# A nanobody against Syd, residue by residue

## The starting design and how it sits

The starting design is a 121-residue nanobody modelled against a largely helical surface of protein Syd from Idiomarina loihiensis.

Target sequence: MKTLEESIDALMTRYKENVPVRYTEYVEEWNSPIYGTVIDENTVEWTPCRQPEALNFDDLESALEMSFHQSIKTLFGRWYAGDLALDYQGHTISLLQTQSAEDGERLLENITGHILMKRRLKQPETVFIGLGSEDDGLLVTIDNQSGAVGLEWVGKEQHDVLSDSLAAWLDNCQPQVETDKNS

Starting nanobody: EVQLVESGGGLVQAGGSLRLFCAASGFTVSDNYMAWLRQAPGKRREWVALIQSRGRTDYADSVKDRFTISRDNAKNTVSLQMNSLKPEDTAIYFCAAKTKYRWHKTEYDYWGQGTQVTVSS

Structure prediction before any mutation:
């Protein structure tokens, strides 16, 4: 059985092999360590790189008086990368990543907002890790208590459990295959 | 469906003040990134002000200390108080939004139709 770190690293390797040129939004001021060749004012090539120091959740855990499930901390603390376009059992998923240490601080701000929303709604606390569609508010989340990966609409509880663990779920995700790149 | 509707634009003398409003439906302003942008004739659209889901604000240098972005969570609206207006502030002003789940992107997902602000000498 792979560790979560091994599953993340294996997914990153599969992604690079199947998506050999990767693009993301170019924001010069962000100065991300993943940035490669700038294509135009809004677009840059990127390559994943290991975080030299893992994103630190300690201050947030203290402020929220909670502990995050270790899978959440490992996922967001291992690599700097662009979003990964994935297929899971025929469904399209965008797996969210941070692109720099500064981007990681923005992620923590938004995790805070999500947790406070869950508390306001008296729902089980989850943390978002992916999007099921850009436009319809469908999230892929981890249940903080159990570590279960599931789907949820913004403002609602998980309605589908996809896997009992992040590692197992990632092992069943595949990079999306480009079909009409030159069209 | 998300909708953003601006109001409060008009003609104002230089040195005057104006308050713009953006009414949102289909999502909660306090849970998202909300912004004002503007587009002057013949120019690219430019960012003016931002309010983050947790209430942190930021401003373009050209409007800092003159403009104030705020929100009213009970009415689900965002406003832009514009003081000490200059002819250079003449533009169509747009309300825009994006979800907190796209923190690493600068593009806004939803846009209003815009409201005209004209500052005369």
């Amino acid at each position: 059985m792979k560790t979560l770190e091994e599953s993340i690293d294996a997914l990153m390797t599969r992604y690079k092999e199947n998506v050999p040129v990767r693009y993301t939004e170019y924001v010069e001021e962000w100065n991300s360590p993943i940035y490669g060749t700038v294509i135009d004012e809004n677009t840059v090539e990127w390559t994943p790189c290991r975080q030299p120091e893992a994103l630190n959740f300690d201050d947030l855990e203290s402020a929220l008086e909670m502990s995050f499930h270790q899978s959440i901390k490992t996922l967001f603390g291992r690599w700097y990368a662009g979003d990964l376009a994935l297929d899971y059992q025929g469904h399209t998923i965008s797996l969210l990543q941070t692109q720099s240490a500064e981007d990681g601080e923005r992620l923590l701000e938004n995790i805070t907002g999500h947790i406070l929303m869950k508390r306001r709604l008296k729902q089980p606390e989850t943390v978002f890790i992916g999007l099921g569609s850009e436009d319809d508010g469908l999230l892929v989340t981890i249940d903080n208590q159990s570590g279960a990966v599931g789907l949820e609409w913004v403002g609602k509880e998980q309605h589908d459990v996809l896997s009992d663990s992040l590692a197992a779920w990632l092992d069943n995700c595949q990079p999306q295959v480009e079909t009409d790149k030159n069209s | 469906e998300v909708q953003l509707v601006e109001s409060g634009g008009g003609l104002v003398q230089a040195g005057g003040s104006l308050r713009l409003f953006c009414a949102a439906s289909g999502f909660t302003v306090s849970d998202n990134y909300m912004a004002w942008l503007r587009q002057a004739p013949g120019k690219r659209r430019e960012w003016v002000a931002l309010i983050q889901s947790r209430g942190r604000t930021d401003y373009a240098d050209s409007v800092k200390d003159r403009f104030t972005i705020s929100r009213d969570n009970a009415k689900n609206t965002v406003s832009l108080q514009m003081n000490s207006l200059k002819p250079e502030d003449t533009a169509i002003y747009f309300c825009a939004a994006k979800t907190k789940y796209r923190w690493h992107k600068t593009e806004y997902d939803y846009w209003g139709q815009g409201t005209q602000v004209t500052v005369s000498s």

All structures here are computer models, and every effect on binding is predicted from them rather than measured. Numbering runs sequentially along each chain, with no antibody scheme.

In CDR1, binder D31 pairs with target R120, and binder Y33 hydrogen-bonds to target N110. In CDR2, R54 and R56 form salt bridges with target E109. CDR3 sets Y101 and W103 against largely hydrophobic patches, while its H104 and T106 reach target D83 and E25, respectively.

Each round mutates the working design, the best variant so far, and only predicted improvements carry forward.

## Polar contacts in the three loops

Binder D31 pairs with target R120, and binder R102 rests against target L131. Can I order D to V at position 31 with R to D at position 102 without worrying about losing binding?

No, predicted binding drops sharply, and the nanobody has no reliable placement. The lost salt bridge, the charge reversal or both could be responsible.

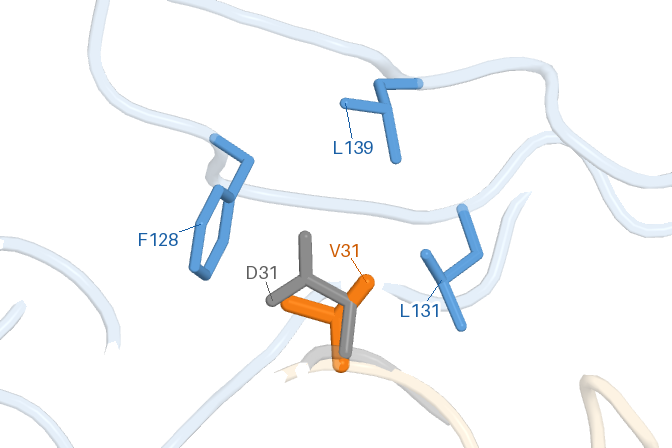
D to V at position 31, with the old binder laid onto the new pose, the old side chain gray, the new one orange and target F128, L131 and L139 blue. Dashes in these pictures mark polar contacts in a single prediction; some don't hold up in repeat predictions, and the text doesn't count them.

Binder H104 hydrogen-bonds to target D83, while binder K105 only grazes target E25, W30 and D83. Say we engineer H to K at position 104 and K to R at position 105: gain, loss or no real change?

No real change is predicted. K104 forms a salt bridge with target D83 and a hydrogen bond to the target's Q97 backbone, while R105 stays peripheral. Binder W103 loses a hydrogen bond, which may offset these gains.

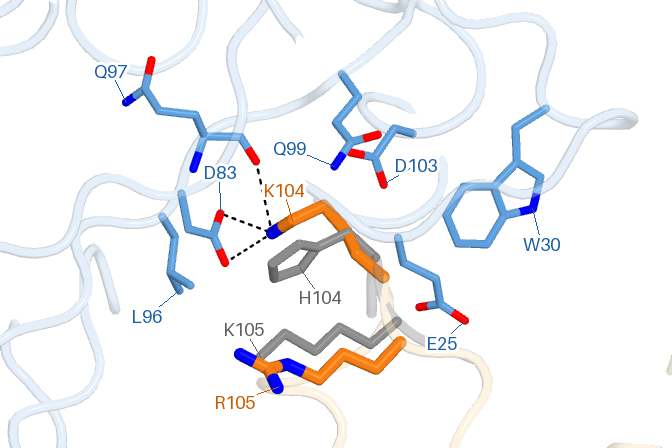
H to K at position 104 and K to R at position 105, near target E25, D83, Q97 and D103.

The working design still has H104 against target D83. Does H to N at position 104 make a better binder?

No, it is predicted to be a far poorer one, with no dependable pose. The small, neutral asparagine may be unable to fill this acidic site.

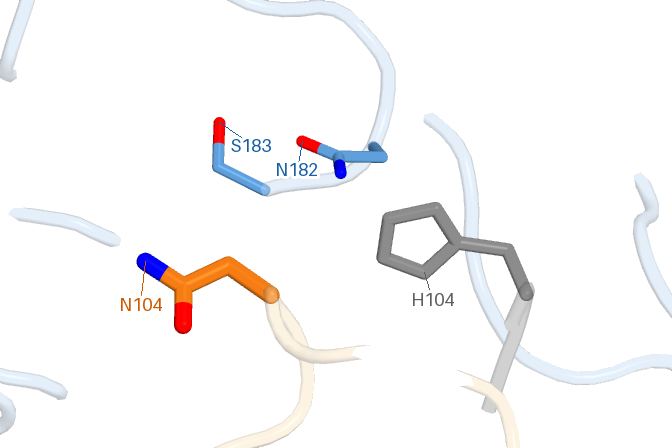
H to N at position 104, with the old binder laid onto the new pose and target N182 and S183 drawn.

Binder R54 pairs with target E109 and touches T112, while binder H104 contacts target D83. With R to T at position 54 and H to R at position 104, does the nanobody bind more tightly?

Yes, modelled binding is tighter, and both mutations enter the working design. T54 keeps the contact with target T112 but gives up the salt bridge. R104 bridges to target D83 and D103, hydrogen-bonds to the Q97 backbone and lies against W30 and Q99. Arginine's broad, charged tip plausibly suits the two acids, though neither mutation is tested alone.

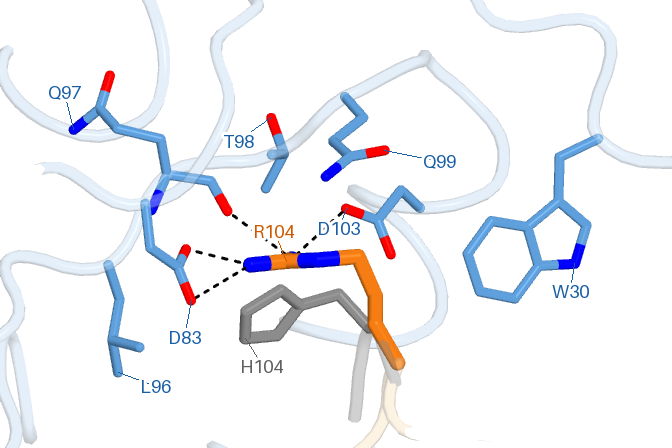
H to R at position 104, among target W30, D83, Q97, Q99 and D103.

Binder D31 touches target M117 as well as pairing with R120. Would D to L at position 31 be worth keeping?

No, predicted binding declines steeply, and the model cannot place the binder with confidence. This single mutation suggests that a hydrophobic side chain cannot replace the charge pair.

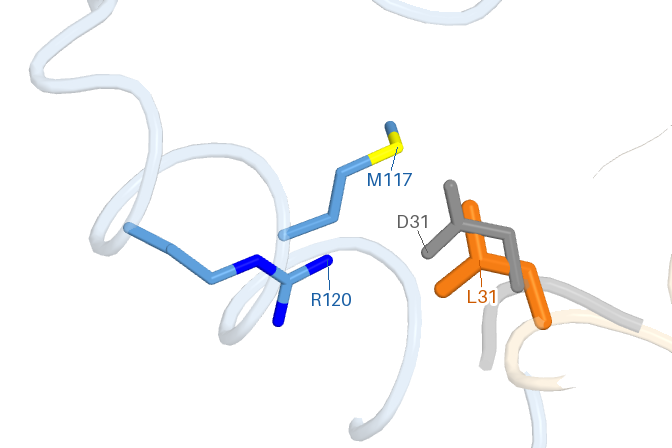
D to L at position 31, beside target M117 and R120.

## CDR3 against the target helix

Binder K100 lies along target N110, G113 and H114, with its backbone hydrogen-bonded to N110. Can I order K to H at position 100 without risking binding?

No, binding is expected to drop. H100 hydrogen-bonds to target H114 and touches M117 and F128, but the backbone bond disappears. Binder Y33 and Y101 also lose hydrogen bonds, so the ring probably unsettles its neighbours.

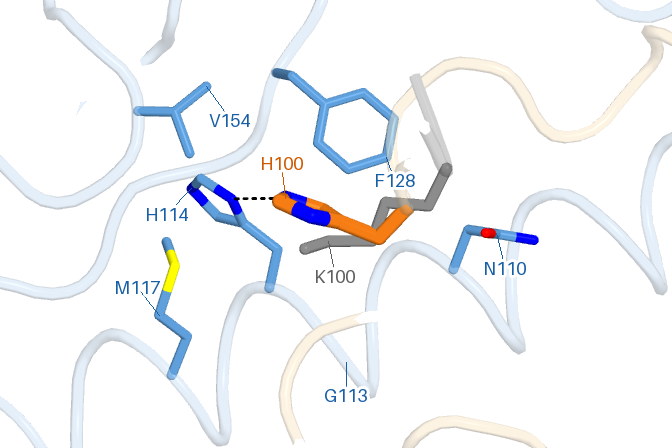
K to H at position 100, with target N110, H114, M117 and F128.

Suppose instead we engineer K to I at position 100, replacing the same lysine along target N110, G113 and H114. Gain, loss or no real change?

A predicted gain, and I100 joins the working design. It retains the backbone bond and sits against target N110 and H114. A compact hydrophobic group may fit here without the cost of partly burying a charge.

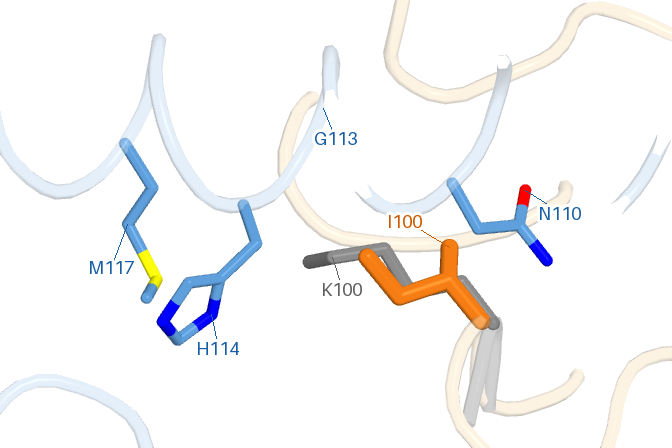
K to I at position 100, with target N110, G113, H114 and M117.

Binder I100 now rests on target N110 and H114. Is the version with I to N at position 100 a better binder?

No, it is computed to be much poorer. The backbone bond survives, but contact with target H114 is lost. Since the two side chains are similar in size, nonpolar packing seems to matter.

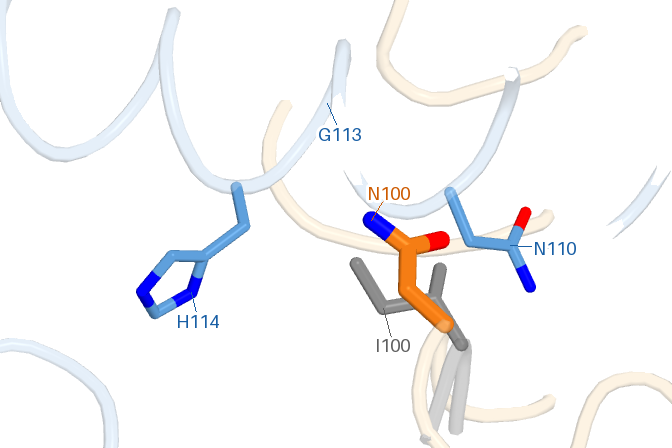
I to N at position 100, with target N110, G113 and H114.

## CDR1 and CDR2 along the helix

Binder T28 only brushes target R120. Does T to W at position 28 tighten binding?

No, predicted binding is essentially unchanged, so T28 stays. Tryptophan also scarcely reaches target R120, suggesting that this position lies at the rim.

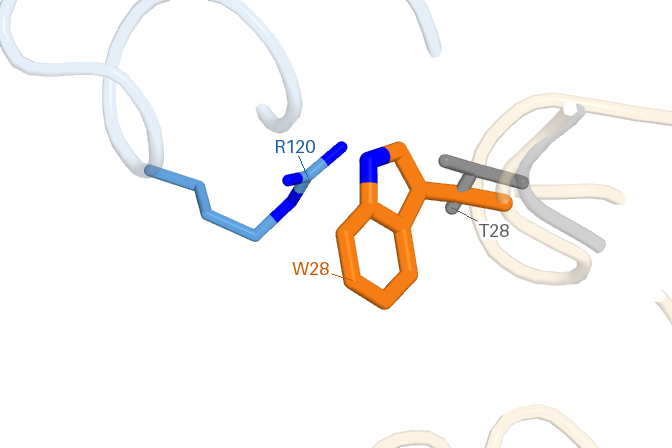
T to W at position 28, near target R120.

Binder Q52 leans on target E109. Would Q to Y at position 52 be worth adopting?

Not especially, as modelled binding barely changes. Tyrosine touches the same residue and apparently adds nothing useful.

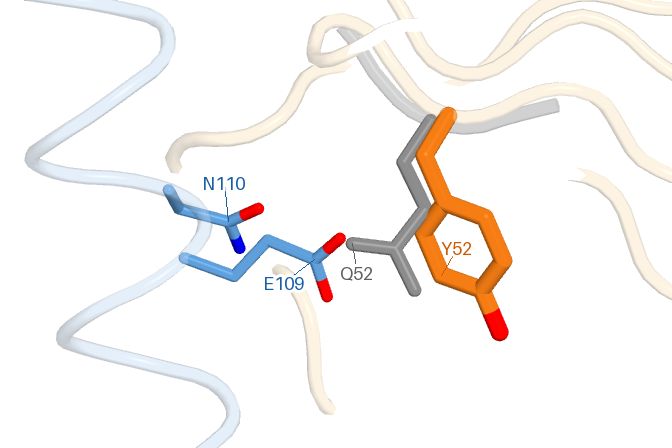
Q to Y at position 52, with target E109 and N110.

That leaves binder Q52 against target E109. Can I order Q to H at position 52 without fear of losing binding?

Yes, binding is expected to improve, and H52 is carried forward. It keeps the contact with target E109 while also touching and hydrogen-bonding to N110. The smaller ring probably positions a polar atom where glutamine and tyrosine do not.

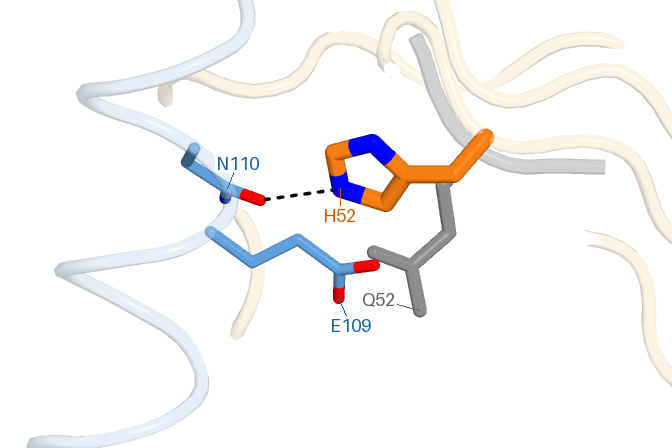
Q to H at position 52, with target E109 and N110.

## The middle of CDR3

Binder W103 nestles against target L96, R106 and L107 and hydrogen-bonds to target D103. Say we make W to T at position 103: gain, loss or no real change?

A predicted loss. T103 still touches target L96 and makes hydrogen bonds to D83 and R106, but it loses L107, and binder R104 no longer bridges to target D83. The new polar contacts apparently cannot replace the large ring.

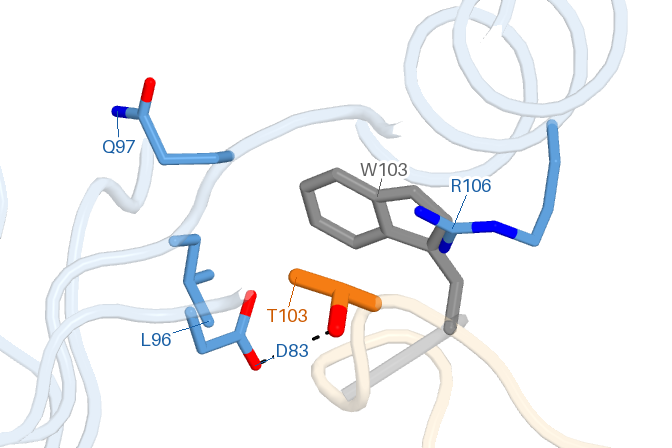
W to T at position 103, with the old binder laid onto the new pose and target D83, L96 and R106 drawn.

## Around target E109 and R120

Binder T54 touches target E109 and T112. Does T to Q at position 54 give a better binder than the working design?

No, they are predicted to be on par, and T54 stays. Glutamine lies against target T112 and G113, seemingly an even trade.

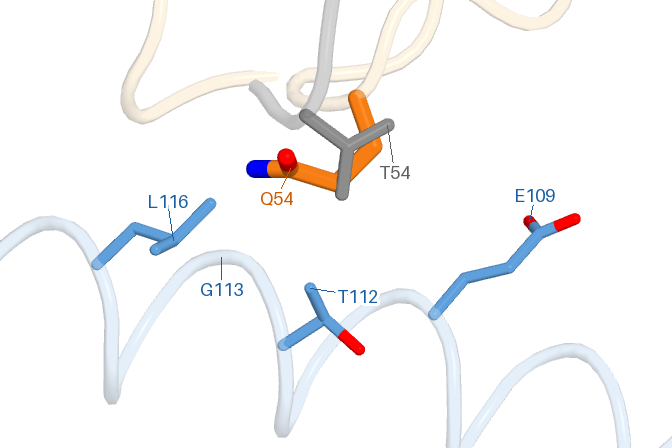
T to Q at position 54, with target E109, T112, G113 and L116.

Binder S30 hardly reaches target R120, and binder R56 forms a salt bridge with target E109. With S to R at position 30 and R to K at position 56, is binding tighter?

No, computed binding is weaker. R30 brings a positive charge close to target R120, and K56 loses the salt bridge. Either could account for the decline.

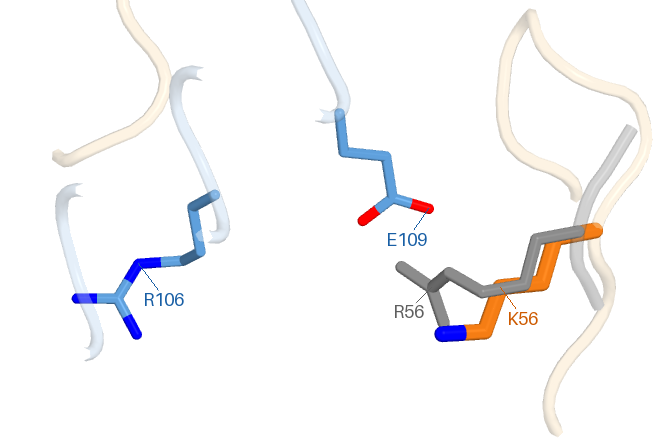
R to K at position 56, with target R106 and E109.

## The whole interface

The best design carries Q to H at position 52, R to T at position 54, K to I at position 100 and H to R at position 104. It is predicted to bind far better than the start, with a confidently modelled interface.

Final sequence: EVQLVESGGGLVQAGGSLRLFCAASGFTVSDNYMAWLRQAPGKRREWVALIHSTGRTDYADSVKDRFTISRDNAKNTVSLQMNSLKPEDTAIYFCAAKTIYRWRKTEYDYWGQGTQVTVSS

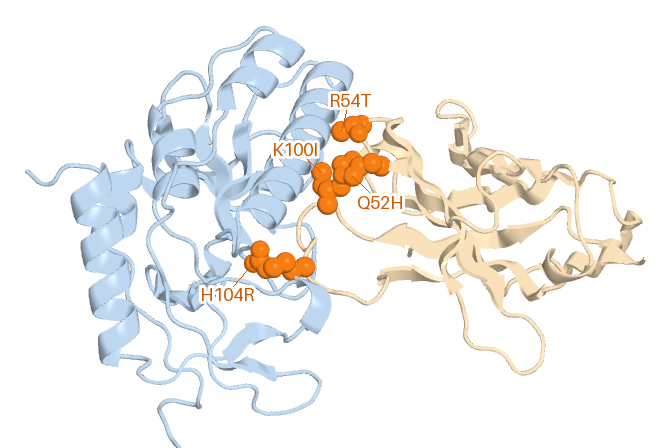
The final complex, with the target pale blue, the binder pale orange and side chains that differ from the start as orange spheres.

In CDR3, the predictions favor a compact hydrophobic residue at 100 and a large aromatic at 103. They also favor arginine at 104, facing target D83 and D103, at least alongside threonine at 54. Binder Y101 makes extensive contacts but is never varied.

In the other loops, they favor aspartate at 31 opposite target R120, histidine at 52 reaching target N110, and probably arginine at 56 opposite target E109. Binder positions 28 and 54 appear more tolerant.

The models argue against a hydrophobic residue at 31, histidine or asparagine at 100, a small side chain at 103 and asparagine at 104. Positive charge at 30 and negative charge at 102 are also suspect, though each is tested only alongside another mutation.